The target was a bacterial anti-sigma factor antagonist.

Target sequence: MAVVGRLDAAQAPAAQTFLDRLSGPVVLDCTRLDYISSAGLGVLLKTQKRLMANAGRLRLRGVSRHVRDILVYSGFDQIIEIEAAP

Starting antibody Fv, numbered sequentially along each chain: VH: EVQLLESGGGLVQPGGSLRLSCAASGFTFSTYAMSWVRQAPGKGLEWVSSITGSGGSTYYADSVKGRFTISRDNSKNTLYLQMNSLRAEDTAVYYCARADRPHLYSPGHPVVWGQGTTVTVSS VL: QAVLTQPASLSASPGASASLTCTLRSGINVGDASIYWYQQKPGSPPQYLLRYSSLLGKQQGSGVPSRFSGSKDASANAGILLISGLQSEDEADYYCMINTSDALVFGGGTKLTVL

Modelled complex:
Amino acid sequence: MAVVGRLDAAQAPAAQTFLDRLSGPVVLDCTRLDYISSAGLGVLLKTQKRLMANAGRLRLRGVSRHVRDILVYSGFDQIIEIEAAP
Amino acid sequence: EVQLLESGGGLVQPGGSLRLSCAASGFTFSTYAMSWVRQAPGKGLEWVSSITGSGGSTYYADSVKGRFTISRDNSKNTLYLQMNSLRAEDTAVYYCARADRPHLYSPGHPVVWGQGTTVTVSS
Amino acid sequence: QAVLTQPASLSASPGASASLTCTLRSGINVGDASIYWYQQKPGSPPQYLLRYSSLLGKQQGSGVPSRFSGSKDASANAGILLISGLQSEDEADYYCMINTSDALVFGGGTKLTVL
Repeated sequence: MAVVGRLDAAQAPAAQTFLDRLSGPVVLDCTRLDYISSAGLGVLLKTQKRLMANAGRLRLRGVSRHVRDILVYSGFDQIIEIEAAP
Repeated sequence: EVQLLESGGGLVQPGGSLRLSCAASGFTFSTYAMSWVRQAPGKGLEWVSSITGSGGSTYYADSVKGRFTISRDNSKNTLYLQMNSLRAEDTAVYYCARADRPHLYSPGHPVVWGQGTTVTVSS
Repeated sequence: QAVLTQPASLSASPGASASLTCTLRSGINVGDASIYWYQQKPGSPPQYLLRYSSLLGKQQGSGVPSRFSGSKDASANAGILLISGLQSEDEADYYCMINTSDALVFGGGTKLTVL
């Protein structure tokens, strides 16, 4: 599953609707994700909670340095796995 | 039971070298980010260095860059800190610490701490 | 300019509440940060207490009493460790910390005296 452009307040409802259809372990391809806001972090948090309740989990792949810094600074890396660079 | 045991502290002269070790048990060592945190006598906590579970990424405080090297041997469940070009201001208790959860890409916040090993740098 | 600033000392009476502040330097917004809190008693290693952020809320360390809680004061750009129902064993040094992605940064610590 790929996330492209911005995950902000404008895109959050559509992203949530799509992610709500997924089950089991989910890997998000973030290689083309340029930005994430508080609303976007909320989408990831809600999705992770739902997946964990059903023996799944969310992982992020290809996260840019800018998005990684946002995730780590807010503490999101403590609840959502970010794949290390190879 | 999760345990971290530091060793290798001692008295060393300025300019000298010392290698600290931290033996880990009770968890899957290779998946957890590890850190060294030091505390000079009567002073606060100072983060020194961190390493990811695989050893693929290392992080250093500016005060130790170029002088200290963090490493790990996952086959021996052991974390290391090689300290070179030691200075008086490196005198401290050095704590080994484990992150809260496995598979972190960044320095993880310490949750499990060892008892520390004392390094004294003095003429 | 220190990244995190804590008052050097604070005193409070048994049974009262103490608010320990951790002020972030200009350019770092407390609303966007996760703040980690540690307790250290003399002669012992630090112990992790909790993490607090606006988005994730509180994550309590193992065995840490619920009378320890976190919050923030946005107008002061500060994280707050609240200790209610103070007990004599709460007398300790308290450190805040943030993860900047490339480093862990501790505050200077606050010595809490319970008298």

All structures and binding outcomes described here came from computation, not from experiment.

## Candidate 1: light L56→K

Light L56→K was predicted to weaken binding severely. In CDR-L2, the leucine had rested against target L45, G75, F76 and I79, a largely hydrophobic patch. With lysine, the antibody could not be placed reliably on the target. The cost of burying a charge among nonpolar side chains was a plausible reason. The starting design remained the running best.

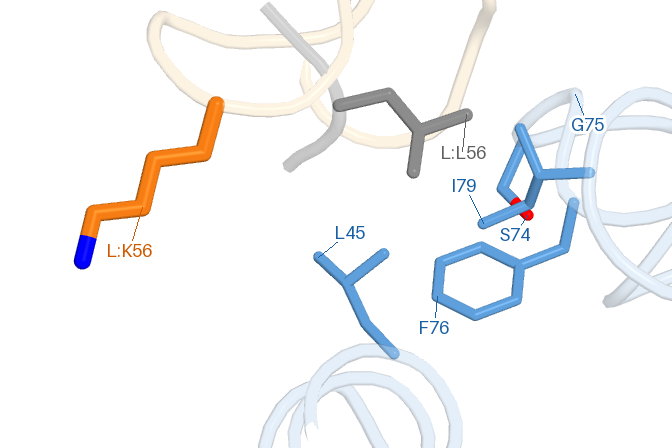
Light L56→K laid onto the earlier pose, with the old side chain gray, the new one orange, and target L45, S74, G75, F76 and I79 blue. Each close-up shows one of several predicted models, with close polar atoms joined by dashes; the text goes by what most predictions agree on, which may be fewer bonds.

## Candidate 2: light I28→F

With light I28→F, the modelled interface was likely better than that of the running best. The CDR-L1 isoleucine had only grazed target Y73, whereas phenylalanine packed against it, perhaps because the ring reached farther. Neighboring light N29 gained a backbone hydrogen bond to the same tyrosine, while heavy Y105 lost contact with target A84. The change was carried forward.

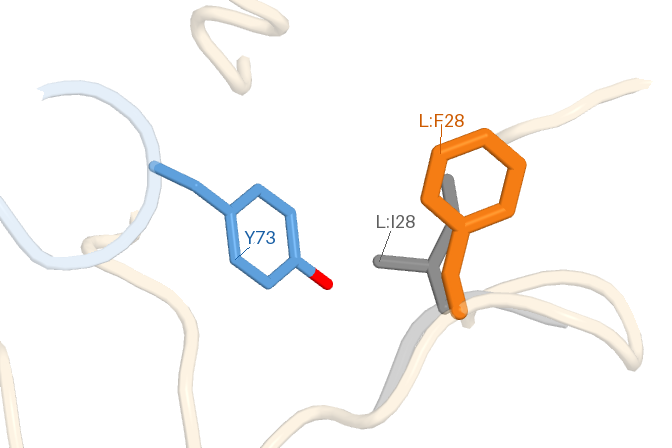
Light I28→F beside target Y73.

## Candidate 3: light D32→L

Following light D32→L, the antibody was expected to bind more tightly. The CDR-L1 aspartate had touched target Y73; leucine kept that contact and added target S38. A nonpolar side chain probably suited the aromatic neighbor better than a carboxylate did. Light L55 also reached target S38 and heavy Y105 regained target A84, although light F28 lost its packing on target Y73. This became the running best.

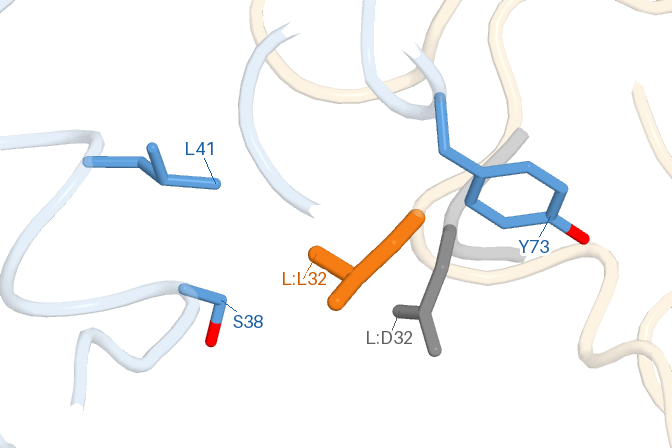
Light D32→L with target S38, L41 and Y73.

## Candidate 4: light L32→D and S101→I

Together, light L32→D and S101→I appeared to leave predicted affinity far lower. The first undid the previous gain, and the second removed a CDR-L3 hydroxyl from a position that had hydrogen-bonded to target R68 and D69. No dependable pose emerged, so there were no new contacts to read, and this pair alone could not apportion the loss. Neither change was kept.

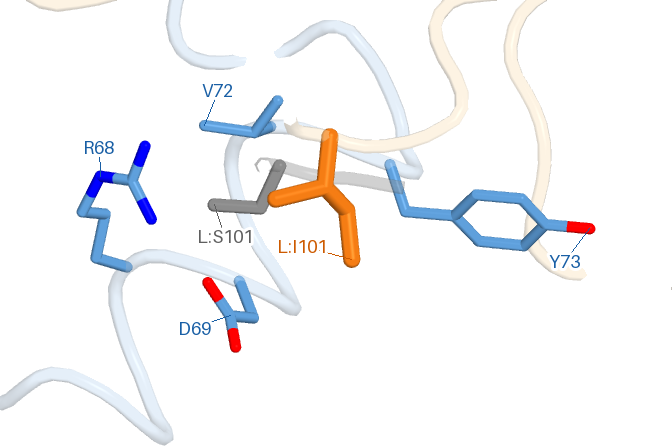
Light S101→I with target R68, D69, V72 and Y73.

## Candidate 5: heavy H109→P

In the heavy H109→P variant, computed affinity decreased relative to the running best. The CDR-H3 histidine had both touched target Q78 and hydrogen-bonded to it. Proline preserved only the touch. Its lack of a polar side chain probably mattered here, and its ring may also have constrained the loop. Histidine stayed.

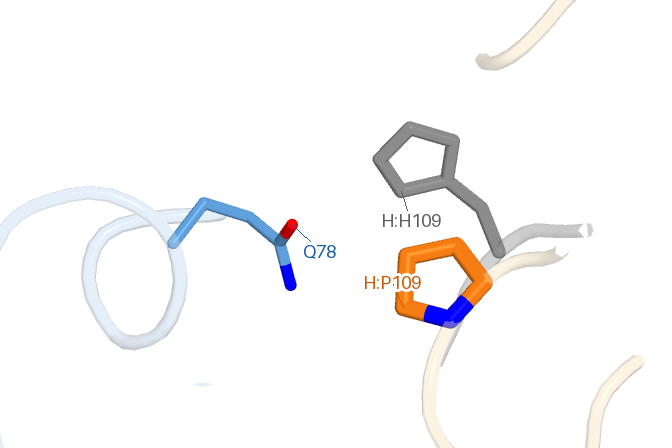
Heavy H109→P beside target Q78.

## Candidate 6: light S101→I

On its own, light S101→I greatly weakened predicted binding. Isoleucine still lay against target R68 and D69, but serine's hydrogen bonds to both were gone, as was the contact with target V72. Heavy Y105 lost its backbone hydrogen bond to target R68, and a new bond from light Y36 to target Q78 did not compensate. This charged spot seemed to need a small polar partner, and serine was retained.

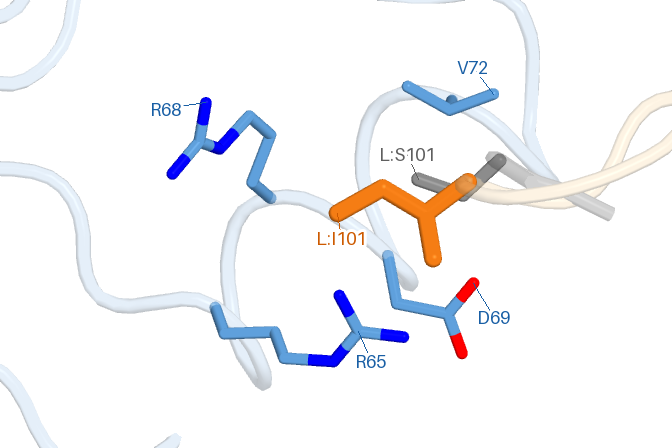
Light S101→I among target R65, R68, D69 and V72.

## Candidate 7: heavy Y105→M and light A33→Y

The interface computed for heavy Y105→M with light A33→Y was likely far worse than that of the running best. Both positions kept their partners: target R68, I82 and A84 for the methionine, and target Y73 for the new tyrosine. Nearby, however, light N29 lost its bond to target Y73, and light L32 came away from target S38 and Y73. New hydrogen bonds to target S74 and Q78 did not rescue the pair. Crowding in CDR-L1 was possible, though neither change was isolated, and both were dropped.

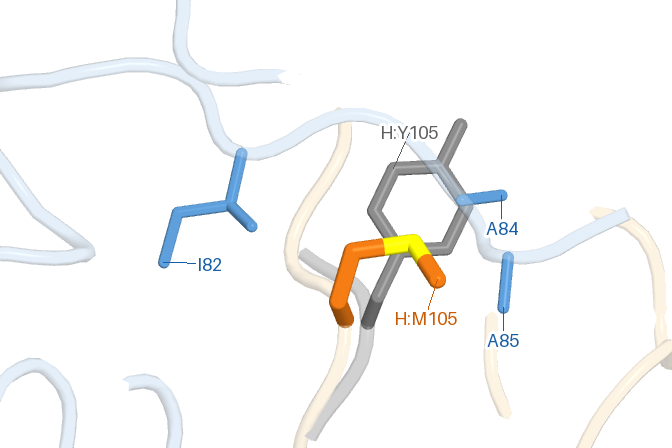
Heavy Y105→M with target I82, A84 and A85.

## Candidate 8: light A33→R

After light A33→R, the antibody was predicted to bind much less tightly. Arginine touched target Y73 as alanine had, but light N29 and L32 both lost their hold on that tyrosine. Light S34 traded packing against target S74 for a hydrogen bond to its backbone. The resemblance to the previous candidate suggested that a large side chain here displaced its CDR-L1 neighbors. Alanine remained.

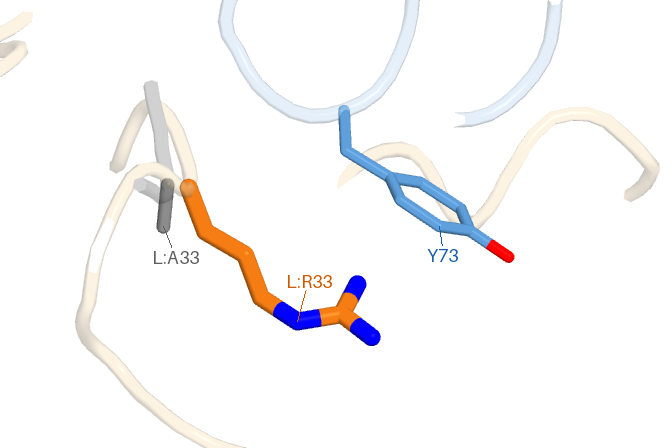
Light A33→R next to target Y73.

## Candidate 9: light L56→H

Light L56→H seemed to leave modelled affinity lower. Histidine kept all of leucine's partners and added a hydrogen bond to the backbone of target S74. In CDR-L1, light F28 regained target Y73, while light L32 exchanged target S38 for S74. These contacts did not readily explain the decline, but histidine, like lysine, may have been too polar for the patch. Leucine was kept.

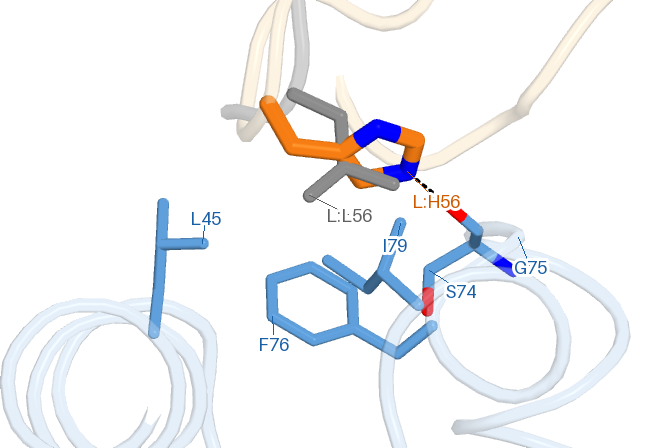
Light L56→H with target L45, S74, G75, F76 and I79.

## Candidate 10: heavy R101→K

For heavy R101→K, predicted affinity roughly matched the running best. The CDR-H3 arginine had lain against target Q78 and hydrogen-bonded to its backbone. Lysine kept the packing and the positive charge without the bond, which suggested that this bond contributed little. The running best kept arginine.

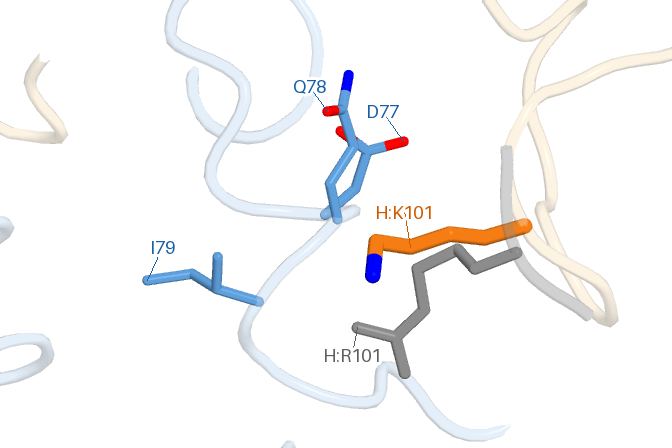
Heavy R101→K near target D77, Q78 and I79.

## Candidate 11: light I98→W

Light I98→W sharply weakened computed binding. The CDR-L3 isoleucine had scarcely reached target Y73, whereas tryptophan packed against it and bonded to its backbone. Heavy L104 also gained contact with target Q78. However, the backbone hydrogen bonds from heavy Y105 to target R68 and from light N29 to target Y73 disappeared, and heavy S106 left target V72. The bulky ring probably made its contacts at its neighbors' expense, and it was not kept.

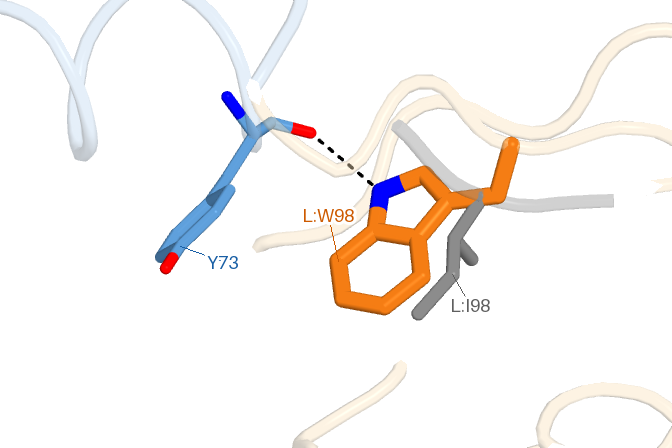
Light I98→W beside target Y73.

## Candidate 12: heavy Y105→L and light N99→P

With heavy Y105→L and light N99→P, the predicted interface was likely worse than that of the running best. Leucine still met target I82 and A84 but lacked the backbone bond to target R68. Proline only brushed target V72 and Y73, where asparagine had sat against V72. Light S101 also lost its bond to target R68 and its packing on D69 and V72. Proline may have reshaped CDR-L3, but the two effects could not be separated. Neither change advanced.

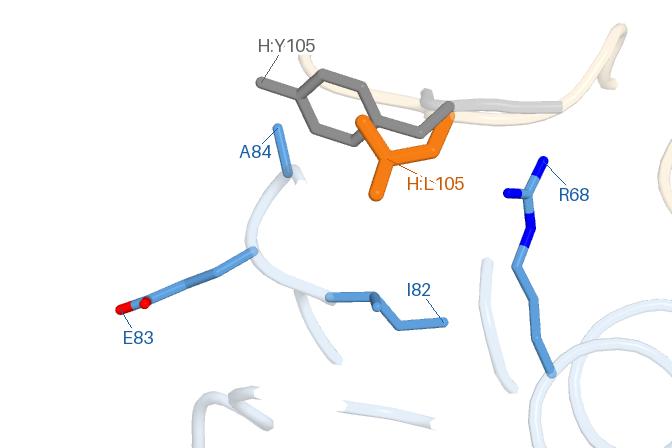
Heavy Y105→L with target R68, I82, E83 and A84.

## Candidate 13: light L55→T and L56→Y

Following light L55→T and L56→Y, the antibody was expected to bind far less tightly. Between them, the leucines had covered target S38, L41, L45, G75, F76 and I79. Threonine made no lasting contact, and tyrosine retained only target L45. Light F28 and R51 picked up target Y73 and Q78, respectively, but uncovering the hydrophobic patch probably cost much more. Both leucines stayed.

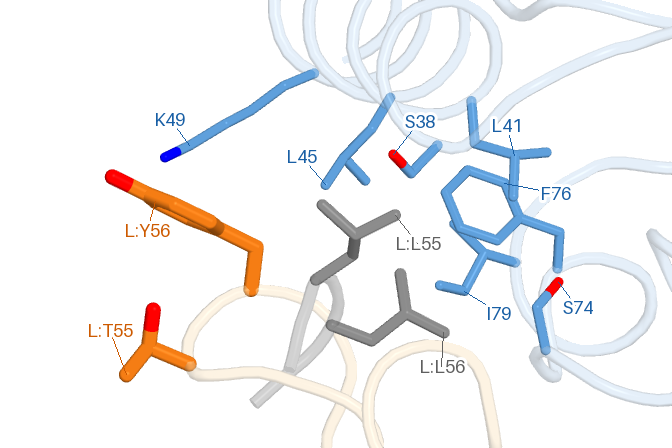
Light L55→T and L56→Y with target S38, L41, L45, K49, S74, F76 and I79.

## Candidate 14: light D102→N

Light D102→N appeared to leave predicted affinity about where it was. The CDR-L3 aspartate had formed a salt bridge with target R65, which the neutral asparagine hardly touched. Salt bridges can yield little net benefit because both charges give up interactions with water, and that may have applied here. The change was not adopted.

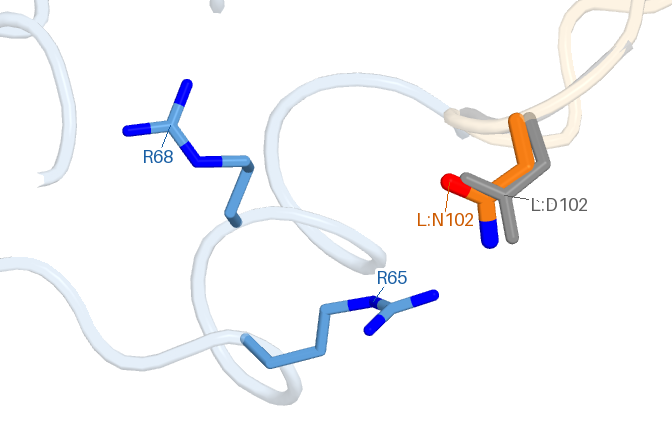
Light D102→N near target R65 and R68.

## Candidate 15: light D102→Q

In the light D102→Q variant, computed affinity was about level with the running best. Glutamine replaced the salt bridge with glancing contacts to target R65 and D69, and heavy Y105 and light S101 lost their hydrogen bonds to target R68. This second neutral amide supported the inference that the charge was dispensable. The running best was unchanged.

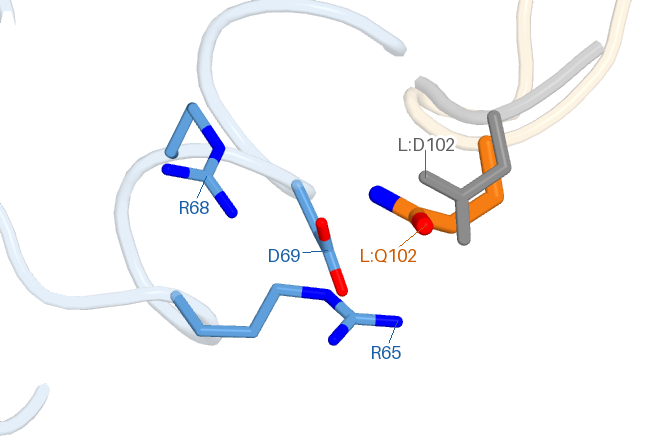
Light D102→Q near target R65, R68 and D69.

## Candidate 16: light N99→R

Light N99→R had essentially no effect on predicted binding. Arginine kept the contact with target V72, reached Q78 and formed a salt bridge with D77. Among other shifts, light S34 and Y36 gained hydrogen bonds, while heavy S106 lost its bond to target D77 and light S101 its bond to target R68. Gains and losses apparently cancelled, and asparagine stayed.

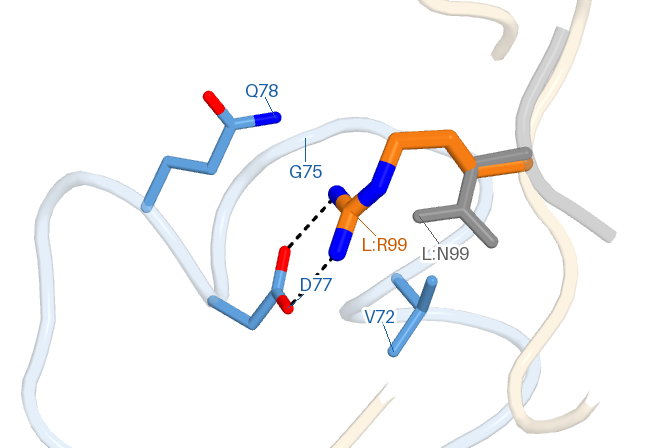
Light N99→R with target V72, G75, D77 and Q78.

## Candidate 17: heavy D100→S and Y105→V

The modelled interface for heavy D100→S with Y105→V was likely better than that of the running best. In CDR-H3, serine hydrogen-bonded to target Q78, which aspartate had only skimmed. Valine maintained the packing on target I82 and A84 without the backbone bond to R68, and heavy S106 lost its contacts with target V72 and D77. The new bond, the removal of a charge or the more compact hydrophobic side chain could each have helped, but neither change was tested alone. Both were carried forward.

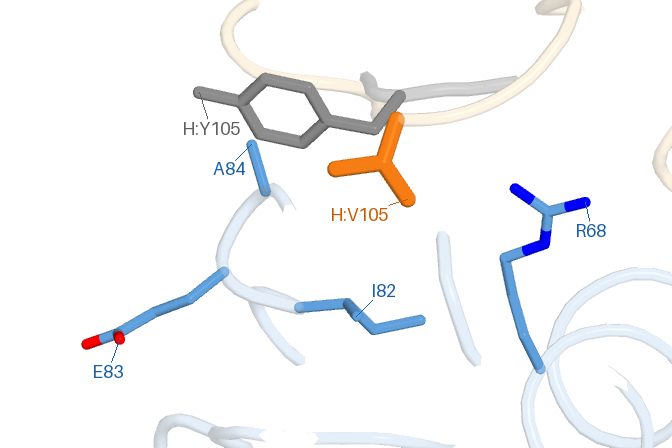
Heavy Y105→V with target R68, I82, E83 and A84.

## What the predictions favored

Candidate 17 was the best design overall, with predicted binding far better than that of the start. It carried light I28→F and D32→L together with heavy D100→S and Y105→V.

Final sequence: VH: EVQLLESGGGLVQPGGSLRLSCAASGFTFSTYAMSWVRQAPGKGLEWVSSITGSGGSTYYADSVKGRFTISRDNSKNTLYLQMNSLRAEDTAVYYCARASRPHLVSPGHPVVWGQGTTVTVSS VL: QAVLTQPASLSASPGASASLTCTLRSGFNVGLASIYWYQQKPGSPPQYLLRYSSLLGKQQGSGVPSRFSGSKDASANAGILLISGLQSEDEADYYCMINTSDALVFGGGTKLTVL

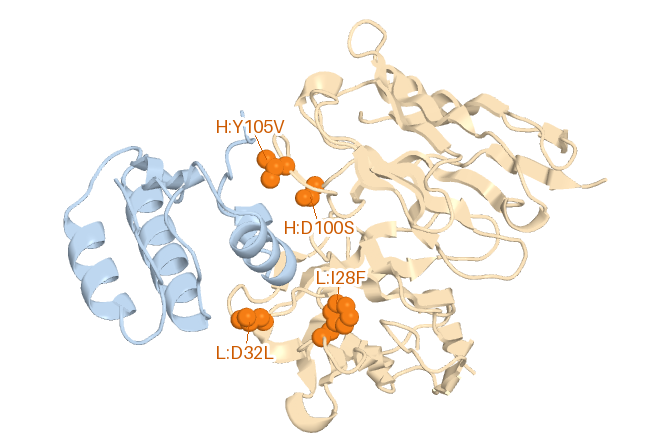
The whole final complex, with the target pale blue, the binder pale orange and the side chains that differ from the start as orange spheres.

The predictions favored leucines at light 55 and 56, covering the hydrophobic patch around target L41, L45, F76 and I79. Around target Y73, they favored phenylalanine at light 28, leucine at light 32 and a small alanine at light 33, with light N29 and S34 supplying backbone hydrogen bonds.

Polar parts of the target were best met by hydrogen-bonding side chains: serine at light 101 for target R68 and D69, and histidine over proline at heavy 109 near target Q78. Serine at heavy 100, also facing Q78, was favored in combination with valine at heavy 105 against target I82 and A84. Heavy 101 tolerated lysine, light 99 arginine and light 102 either amide, all without predicted gain.

The predictions argued against charged or polar replacements on the hydrophobic patch, bulk at light 33 or 98, a branched hydrophobic residue at light 101 and, more tentatively, proline at light 99. An added hydrogen bond or salt bridge was no assurance of better predicted binding when neighboring contacts were lost along the way.